# A minibinder on the strands and loops of a bacterial FMN-binding protein

The surface that this binder covered on its target, a bacterial FMN-binding protein, had two characters. At one end lay a polar site, where a strand passed close to the start of a helix. At the other, tryptophan, phenylalanine, tyrosine and proline formed a largely nonpolar patch, and an arginine projected from a loop in between.

The target sequence: MLDKKLLEVLTSPPDAAVAIVTQGKDGPHVVNSWNSYAQITEDDKILFPAGRMNETEQNIRANNRVKMTICNREVQGISYKGTGFLVIGTAEFAAKGPDYDTVKAKFPWARAALAIKVESAEQTL

The starting binder, 67 residues long: MTEAEAIRRFLREHQADLQAAQGGLEPSDAFDPDDVEGELEMLRELISWYMRQRGWTDAQVAAYWAQ

Predicted structure:
Amino acid sequence: MLDKKLLEVLTSPPDAAVAIVTQGKDGPHVVNSWNSYAQITEDDKILFPAGRMNETEQNIRANNRVKMTICNREVQGISYKGTGFLVIGTAEFAAKGPDYDTVKAKFPWARAALAIKVESAEQTL
Amino acid sequence: MTEAEAIRRFLREHQADLQAAQGGLEPSDAFDPDDVEGELEMLRELISWYMRQRGWTDAQVAAYWAQ
């Protein structure tokens, strides 16, 4: 079950960039998405639509470990308004199946669902 | 106007916004307005989706493609 504060950060306005980091041949590779694009599955995965992300996909095929950061400046943190998370997990690109169908329904331009199975989520402020 | 021509025109004005809206800002993901024929279906879907995000009605989107 995913942390309730993480869910609040991902699902609350305003929209904020999500940074997704994979292991590339030349070191860390970073792409972004948006928290408003995130969809949470019943088996505690975070889905993002992928239109491109070609190098990110190649990296995940070679090493599926990912890190993700997200913050929301309006969600109450530990001591102050504004909080964020470091999420560590494993990723898969799904070009068919229920995760793909979920993403494709909302983002018809998507070629795949980027599915992140959360292994840890640490609130950072 | 052909679908490819409509896509090229839209990309010349909006490609940075479309790329940002799609996410995955990798250098290899940059749109090339002069080479769209291999991705017509995806680009039409992305542009139509983007237009709706900006408040276009279904009729306005359809009219853009029918011009």

All structures and effects on binding described here were computed, and none was measured.

In the starting model, the binder's first helix and the loop after it made backbone hydrogen bonds to target Asn32, Trp34 and Tyr37. That loop carried Glu26 into the polar site and gathered Asp29, Phe31 and Glu39 around target Arg52. The second helix laid Glu45, Leu46 and Trp49 across the patch centred on target Trp109. Each trial was made on the best design so far, called the parent, and compared with it.

## The polar site and the neighbouring strand

Trial 1 made Glu26→Lys in the binder's loop, and predicted affinity decreased sharply. The glutamate had hydrogen-bonded to target His29 and Thr56 and to the backbone of Glu55 and Thr56, while lying against Val31 and Met53. With lysine, the binder could not be placed reliably. Target Glu55 might seem to invite a positive charge, but the first turn of a helix exposes backbone NH groups that favor an anion, and this probably mattered more.

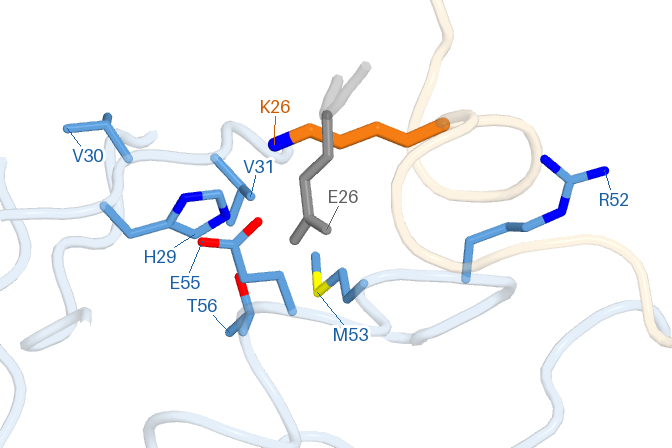
Glu26→Lys, with the variant laid onto the parent's pose, showing the old side chain in gray, the new one in orange and target residues, including His29, Glu55 and Thr56, in blue. Only one of the repeated predictions is pictured each time, with dashes for its possible hydrogen bonds; only those that persist from model to model count as bonds in the text.

In trial 2, Ala20→Tyr in the first helix left predicted affinity about the same, and the parent was kept. Either residue bonded to target Trp34 through its backbone, so the ring added no contact. Elsewhere, binder Glu26 gained a hydrogen bond to the backbone of target Asn54, while binder Gln22, Leu25 and Asp29 gave up some contact.

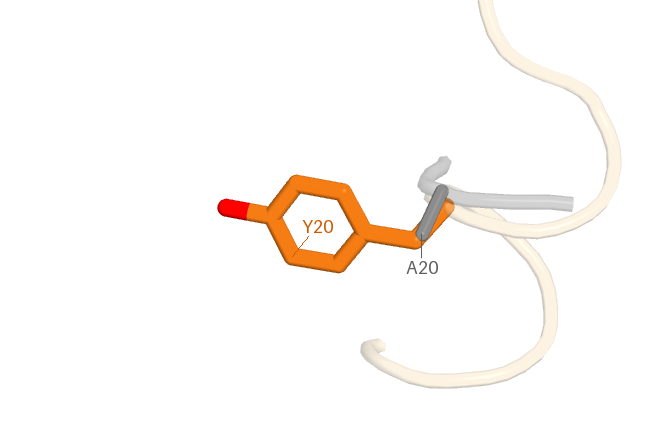
Ala20→Tyr, with no target residue close enough to be drawn.

## The patch around target Trp109

Glu45→Val, in trial 3, made the design far less likely to bind, by the model. The glutamate had rested against target Pro108 and Trp109, and the variant had no dependable pose. A hydrophobic residue would seem to suit such neighbours, but valine branches at its β-carbon, which may have crowded the contact or unsettled the second helix.

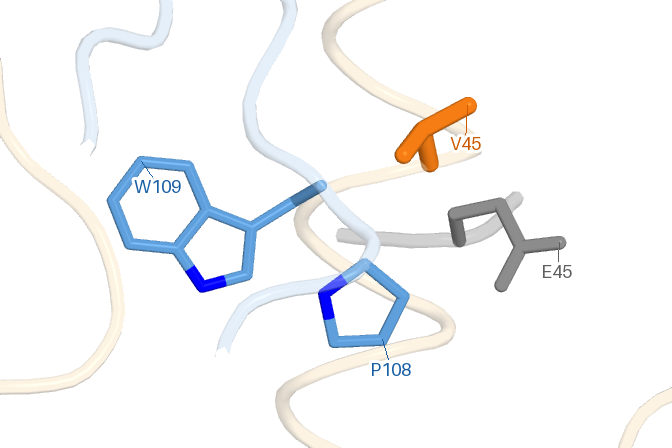
Glu45→Val beside target Pro108 and Trp109.

Trial 4 changed the next residue, Leu46→Val, and predicted affinity was lower. Leucine had leaned on target Trp109, and again the variant's placement was uncertain. Valine is shorter and less at home in a helix, so it plausibly reached the indole less well.

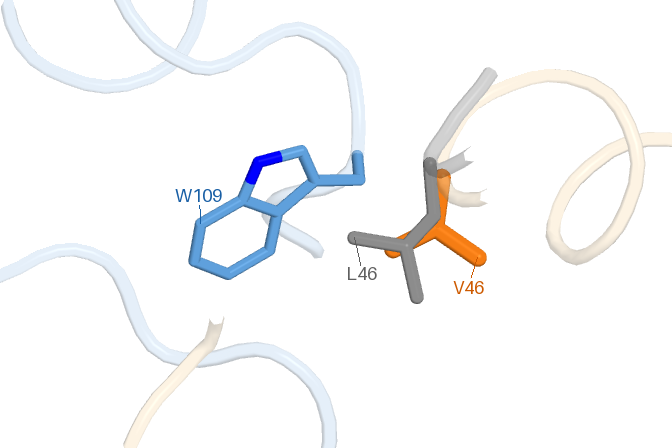
Leu46→Val beside target Trp109.

Trial 5, Gln22→Tyr in the first helix, was expected to hurt. Glutamine had fitted against target Gly51 and Trp109, whereas tyrosine yielded no trustworthy complex. A broad, rigid ring may have been too bulky for a space that accepted a slender, flexible chain.

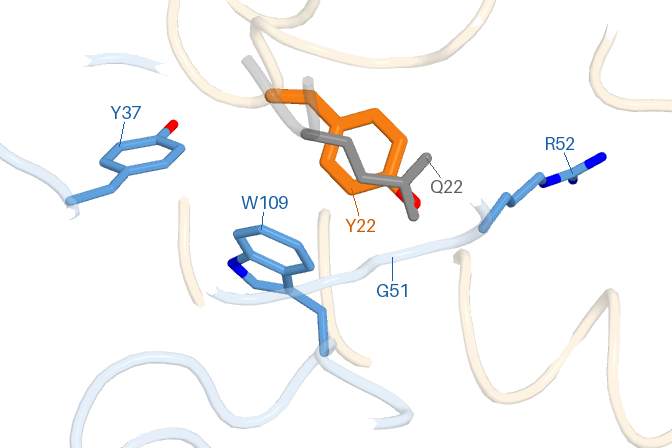
Gln22→Tyr among target Tyr37, Gly51, Arg52 and Trp109.

## The target's stretch from Gly51 to Thr56

Trial 6 combined Gln22→Asp with Asp29→Glu, and predicted affinity was much lower. In the parent, Asp29 had hydrogen-bonded to target Arg52 and the Met53 backbone, while Gln22 touched target Gly51 and Trp109. No reliable pose showed what became of these contacts. A short, charged residue beside the indole could have been costly, but the trial did not separate the mutations.

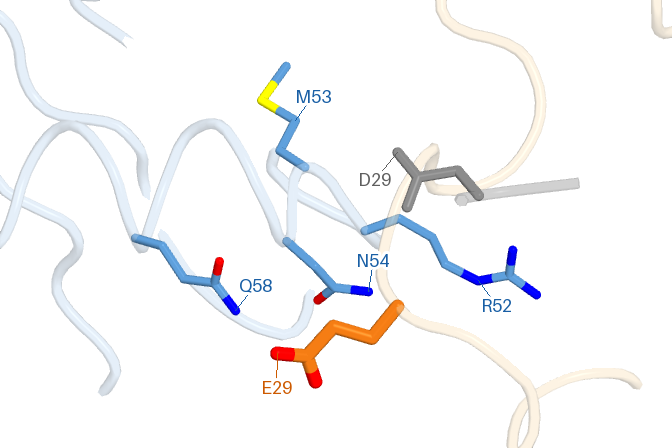
Asp29→Glu, with the variant laid onto the parent's pose, near target Arg52, Met53, Asn54 and Gln58.

Trial 7 paired Asp29→Glu with Glu39→Asp, and predicted affinity increased. The longer Glu29 reached into the polar site, hydrogen-bonding to target His29, Thr56 and the backbone from Met53 through Thr56. Asp39 preserved the salt bridge to target Arg52. Binder Ser28 also came against target Glu55, while binder Glu26 lost its bond to His29.

The extra reach at position 29 offered an attractive explanation, although neither mutation was tested alone. The result also shifted suspicion in the previous trial toward Asp22. Both Glu29 and Asp39 were carried forward.

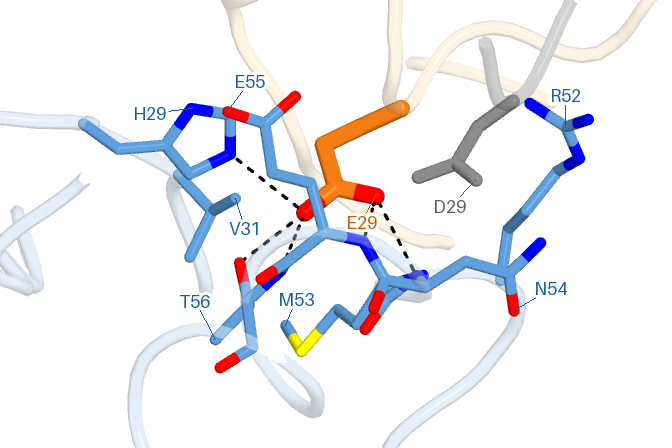
Asp29→Glu with target His29, Val31 and the stretch from Arg52 to Thr56.

With Glu29→Leu in trial 8, the new parent became much less likely to bind, by the model. Leucine has no side-chain oxygen to accept the hydrogen bonds that glutamate had made, and no convincing complex emerged. The target's exposed backbone apparently needed a polar partner.

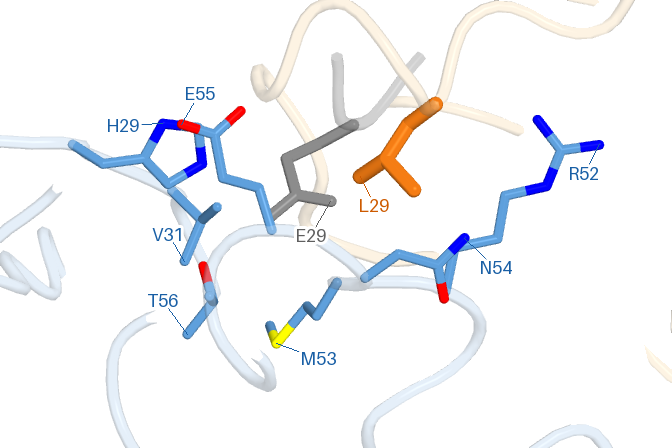
Glu29→Leu with target His29, Val31 and residues Arg52 through Thr56.

Trial 9 introduced Gln22→Met, and predicted affinity was higher. In this parent, glutamine had touched target Gly51, Arg52 and Trp109 and bonded to the Arg52 backbone. Methionine gave up the bond but kept the same neighbours, suggesting that a flexible, nonpolar chain suited the space better than an amide.

The binder's loop adjusted too: Leu25 moved from target Asn32 to Arg52, Glu26 regained its bond to target His29, and Ser28 lost a bond to target Glu55. Met22 became part of the parent.

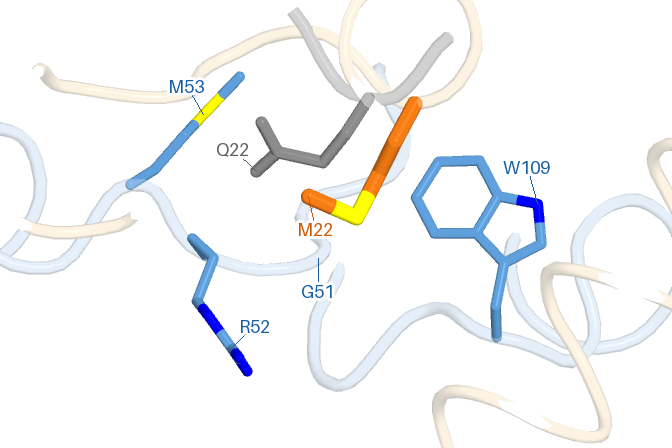
Gln22→Met among target Gly51, Arg52, Met53 and Trp109.

Glu26→Ala, in trial 10, was expected to hurt badly. Glutamate had been bonded to target His29, Thr56 and the backbone at the start of the helix, whereas alanine only grazed His29. Binder Glu29 also lost hydrogen bonds to target Asn54 and the Met53 backbone, so the acid at position 26 may have helped to seat the surrounding loop.

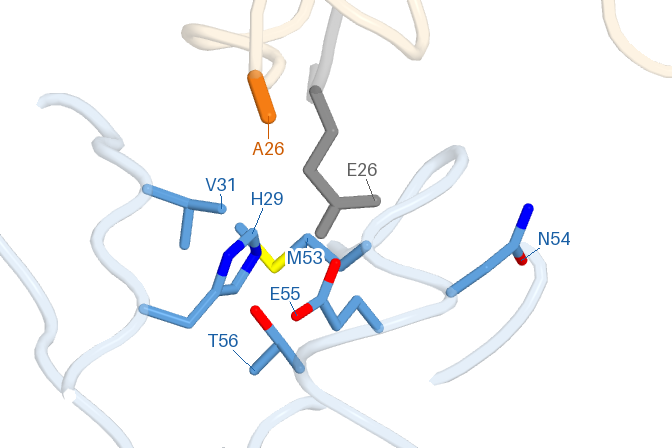
Glu26→Ala near target His29, Val31 and Met53 through Thr56.

## Target Tyr37 and the Arg52 loop

In trial 11, Ala21→Gly decreased predicted affinity. The backbone hydrogen bond to target Tyr37 survived, so the contacts did not explain the loss. Glycine's flexibility may have loosened the end of the first helix.

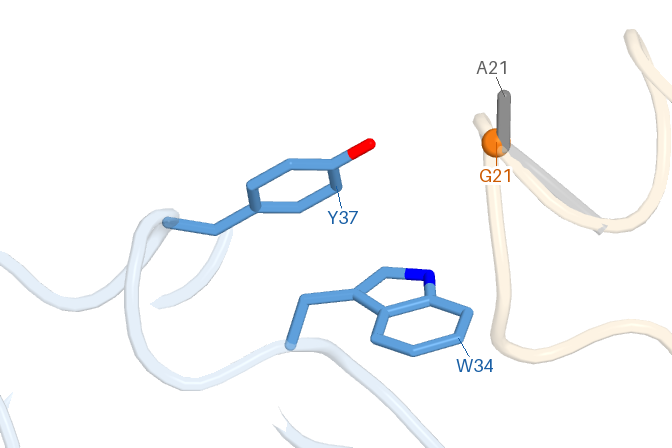
Ala21→Gly beside target Trp34 and Tyr37.

Trial 12 made Glu29→Phe, and predicted affinity was far lower. In the current parent, Glu29 lay against target Arg52 and Asn54, bonding to Asn54 and to the backbone of Met53 and Asn54. Phenylalanine retained only the contact with Arg52. Binder Gly24, Leu25 and Glu26 also lost interactions with target Asn32, Arg52 and Glu55, respectively. As with leucine, nonpolar bulk seemed a poor substitute for a hydrogen-bond acceptor.

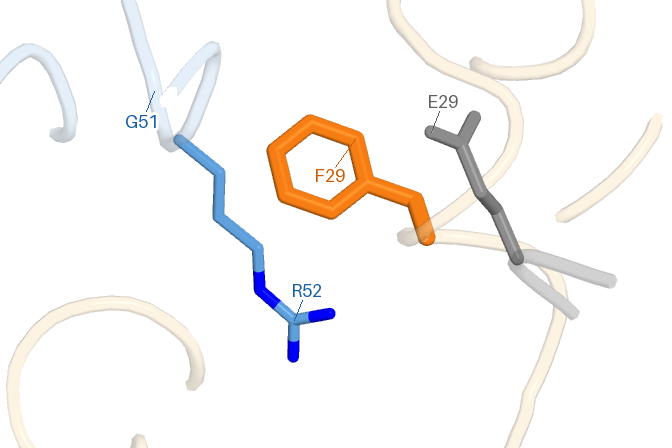
Glu29→Phe, with the parent laid onto the new pose, beside target Gly51 and Arg52.

Trp49→Phe, in trial 13, left the design about as likely to bind, by the model. Tryptophan had covered target Tyr37, Phe107, Pro108 and Trp109, and the smaller ring kept all but Pro108. Meanwhile binder Met42 met target Trp109 and binder Gln53 bonded to target Tyr37, which perhaps compensated. The parent retained Trp49.

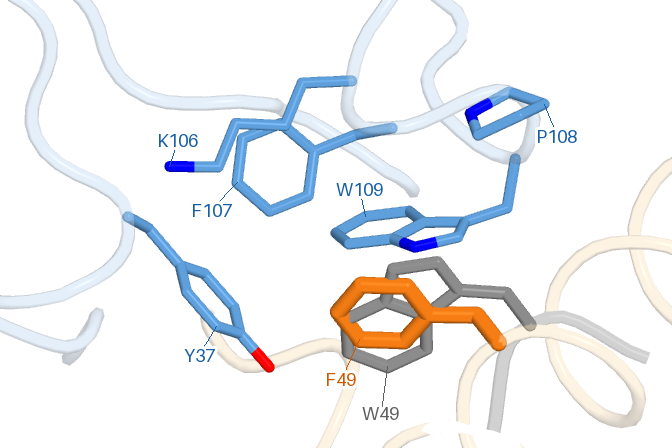
Trp49→Phe among target Tyr37, Lys106, Phe107, Pro108 and Trp109.

## The two ends of the interface

Trial 14 reversed two charges, Glu29→Lys and Glu45→Lys, and predicted affinity decreased steeply. Lys29 formed a salt bridge with target Glu55 and a backbone bond to Arg52, but the bonds to Met53 and Asn54 disappeared, and binder Glu26 lost its hold on target Val31 and Glu55. Lys45 still lay on target Pro108 and Trp109, though near the like charge of Lys104. Either mutation could have contributed, and the new salt bridge was evidently not enough to offset the losses.

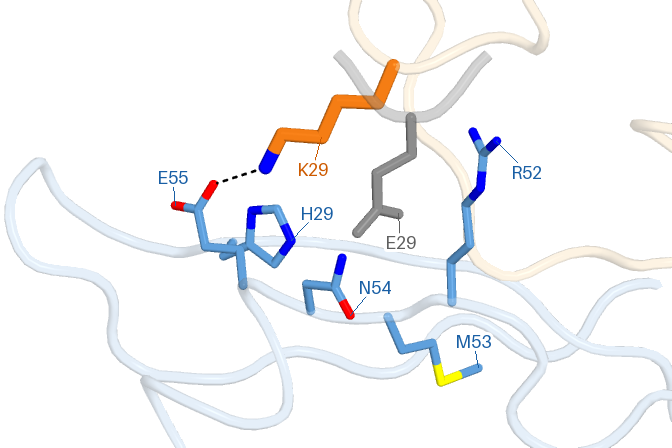
Glu29→Lys near target His29 and Arg52 through Glu55.

Trial 15, Glu45→Ala, was expected to help, and it was carried forward. Alanine touched target Pro108 and Trp109 just as glutamate had, so the contacts alone gave no reason. It probably spared the binder the cost of holding a charge against a nonpolar surface, and unlike valine it is small and strongly favors a helix.

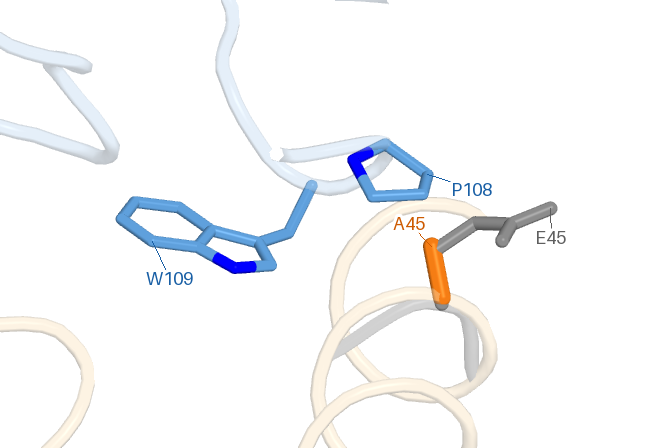
Glu45→Ala beside target Pro108 and Trp109.

In trial 16, Glu26→Asp left predicted affinity essentially unchanged, and the parent stayed. The shorter side chain lost the hydrogen bonds to target His29 and the backbone of Glu55 and Thr56, along with its packing, and merely remained near the like charge of Glu55. The contacts did not explain this tolerance. Set beside the lysine and alanine results, it suggested that a negative charge here mattered more than any particular modelled bond.

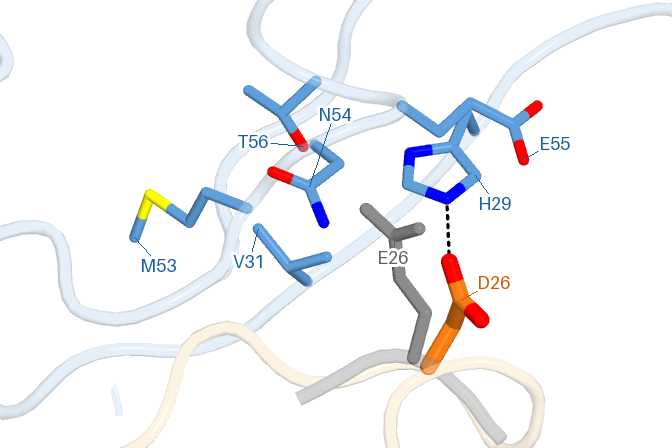
Glu26→Asp near target His29, Val31 and Met53 through Thr56.

## The whole interface

The best design was the one from trial 15: MTEAEAIRRFLREHQADLQAAMGGLEPSEAFDPDDVEGDLEMLRALISWYMRQRGWTDAQVAAYWAQ

It carried Gln22→Met, Asp29→Glu, Glu39→Asp and Glu45→Ala. Its predicted affinity was much higher than that of the starting binder, and its interface was modelled with confidence.

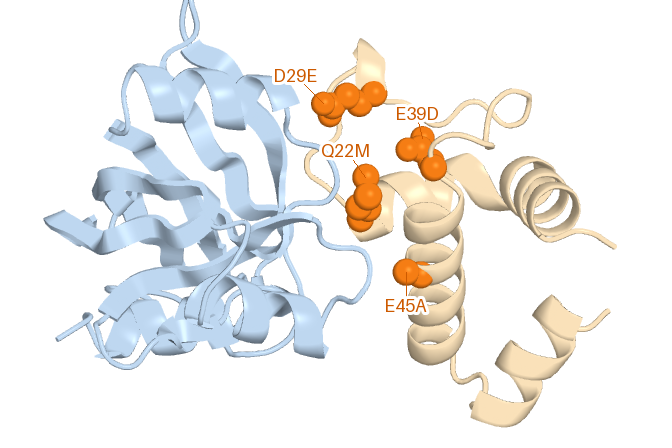
The whole final complex, with the target in pale blue, the binder in pale orange and the side chains that differ from the start as orange spheres.

At the polar end, the predictions favored acidic residues at binder positions 26 and 29, facing target His29 and the stretch from Met53 to Thr56. Either acid served at 26. Glutamate at 29 was favored together with aspartate at 39, which kept the salt bridge to target Arg52. Every variant that removed the acid at 26 or 29 was predicted to bind far more weakly, including those that offered a lysine to target Glu55.

Around target Trp109, the predictions favored nonpolar side chains of suitable shape: flexible methionine at binder position 22, small alanine at 45, leucine at 46, and tryptophan or phenylalanine at 49. Binder positions 20, 21 and 24 held the target through their backbones, and enlarging the side chain at 20 brought no predicted gain. The changes to avoid in the helices, by the model, were a bulky ring at 22, glycine at 21, and β-branched valine at 45 or 46.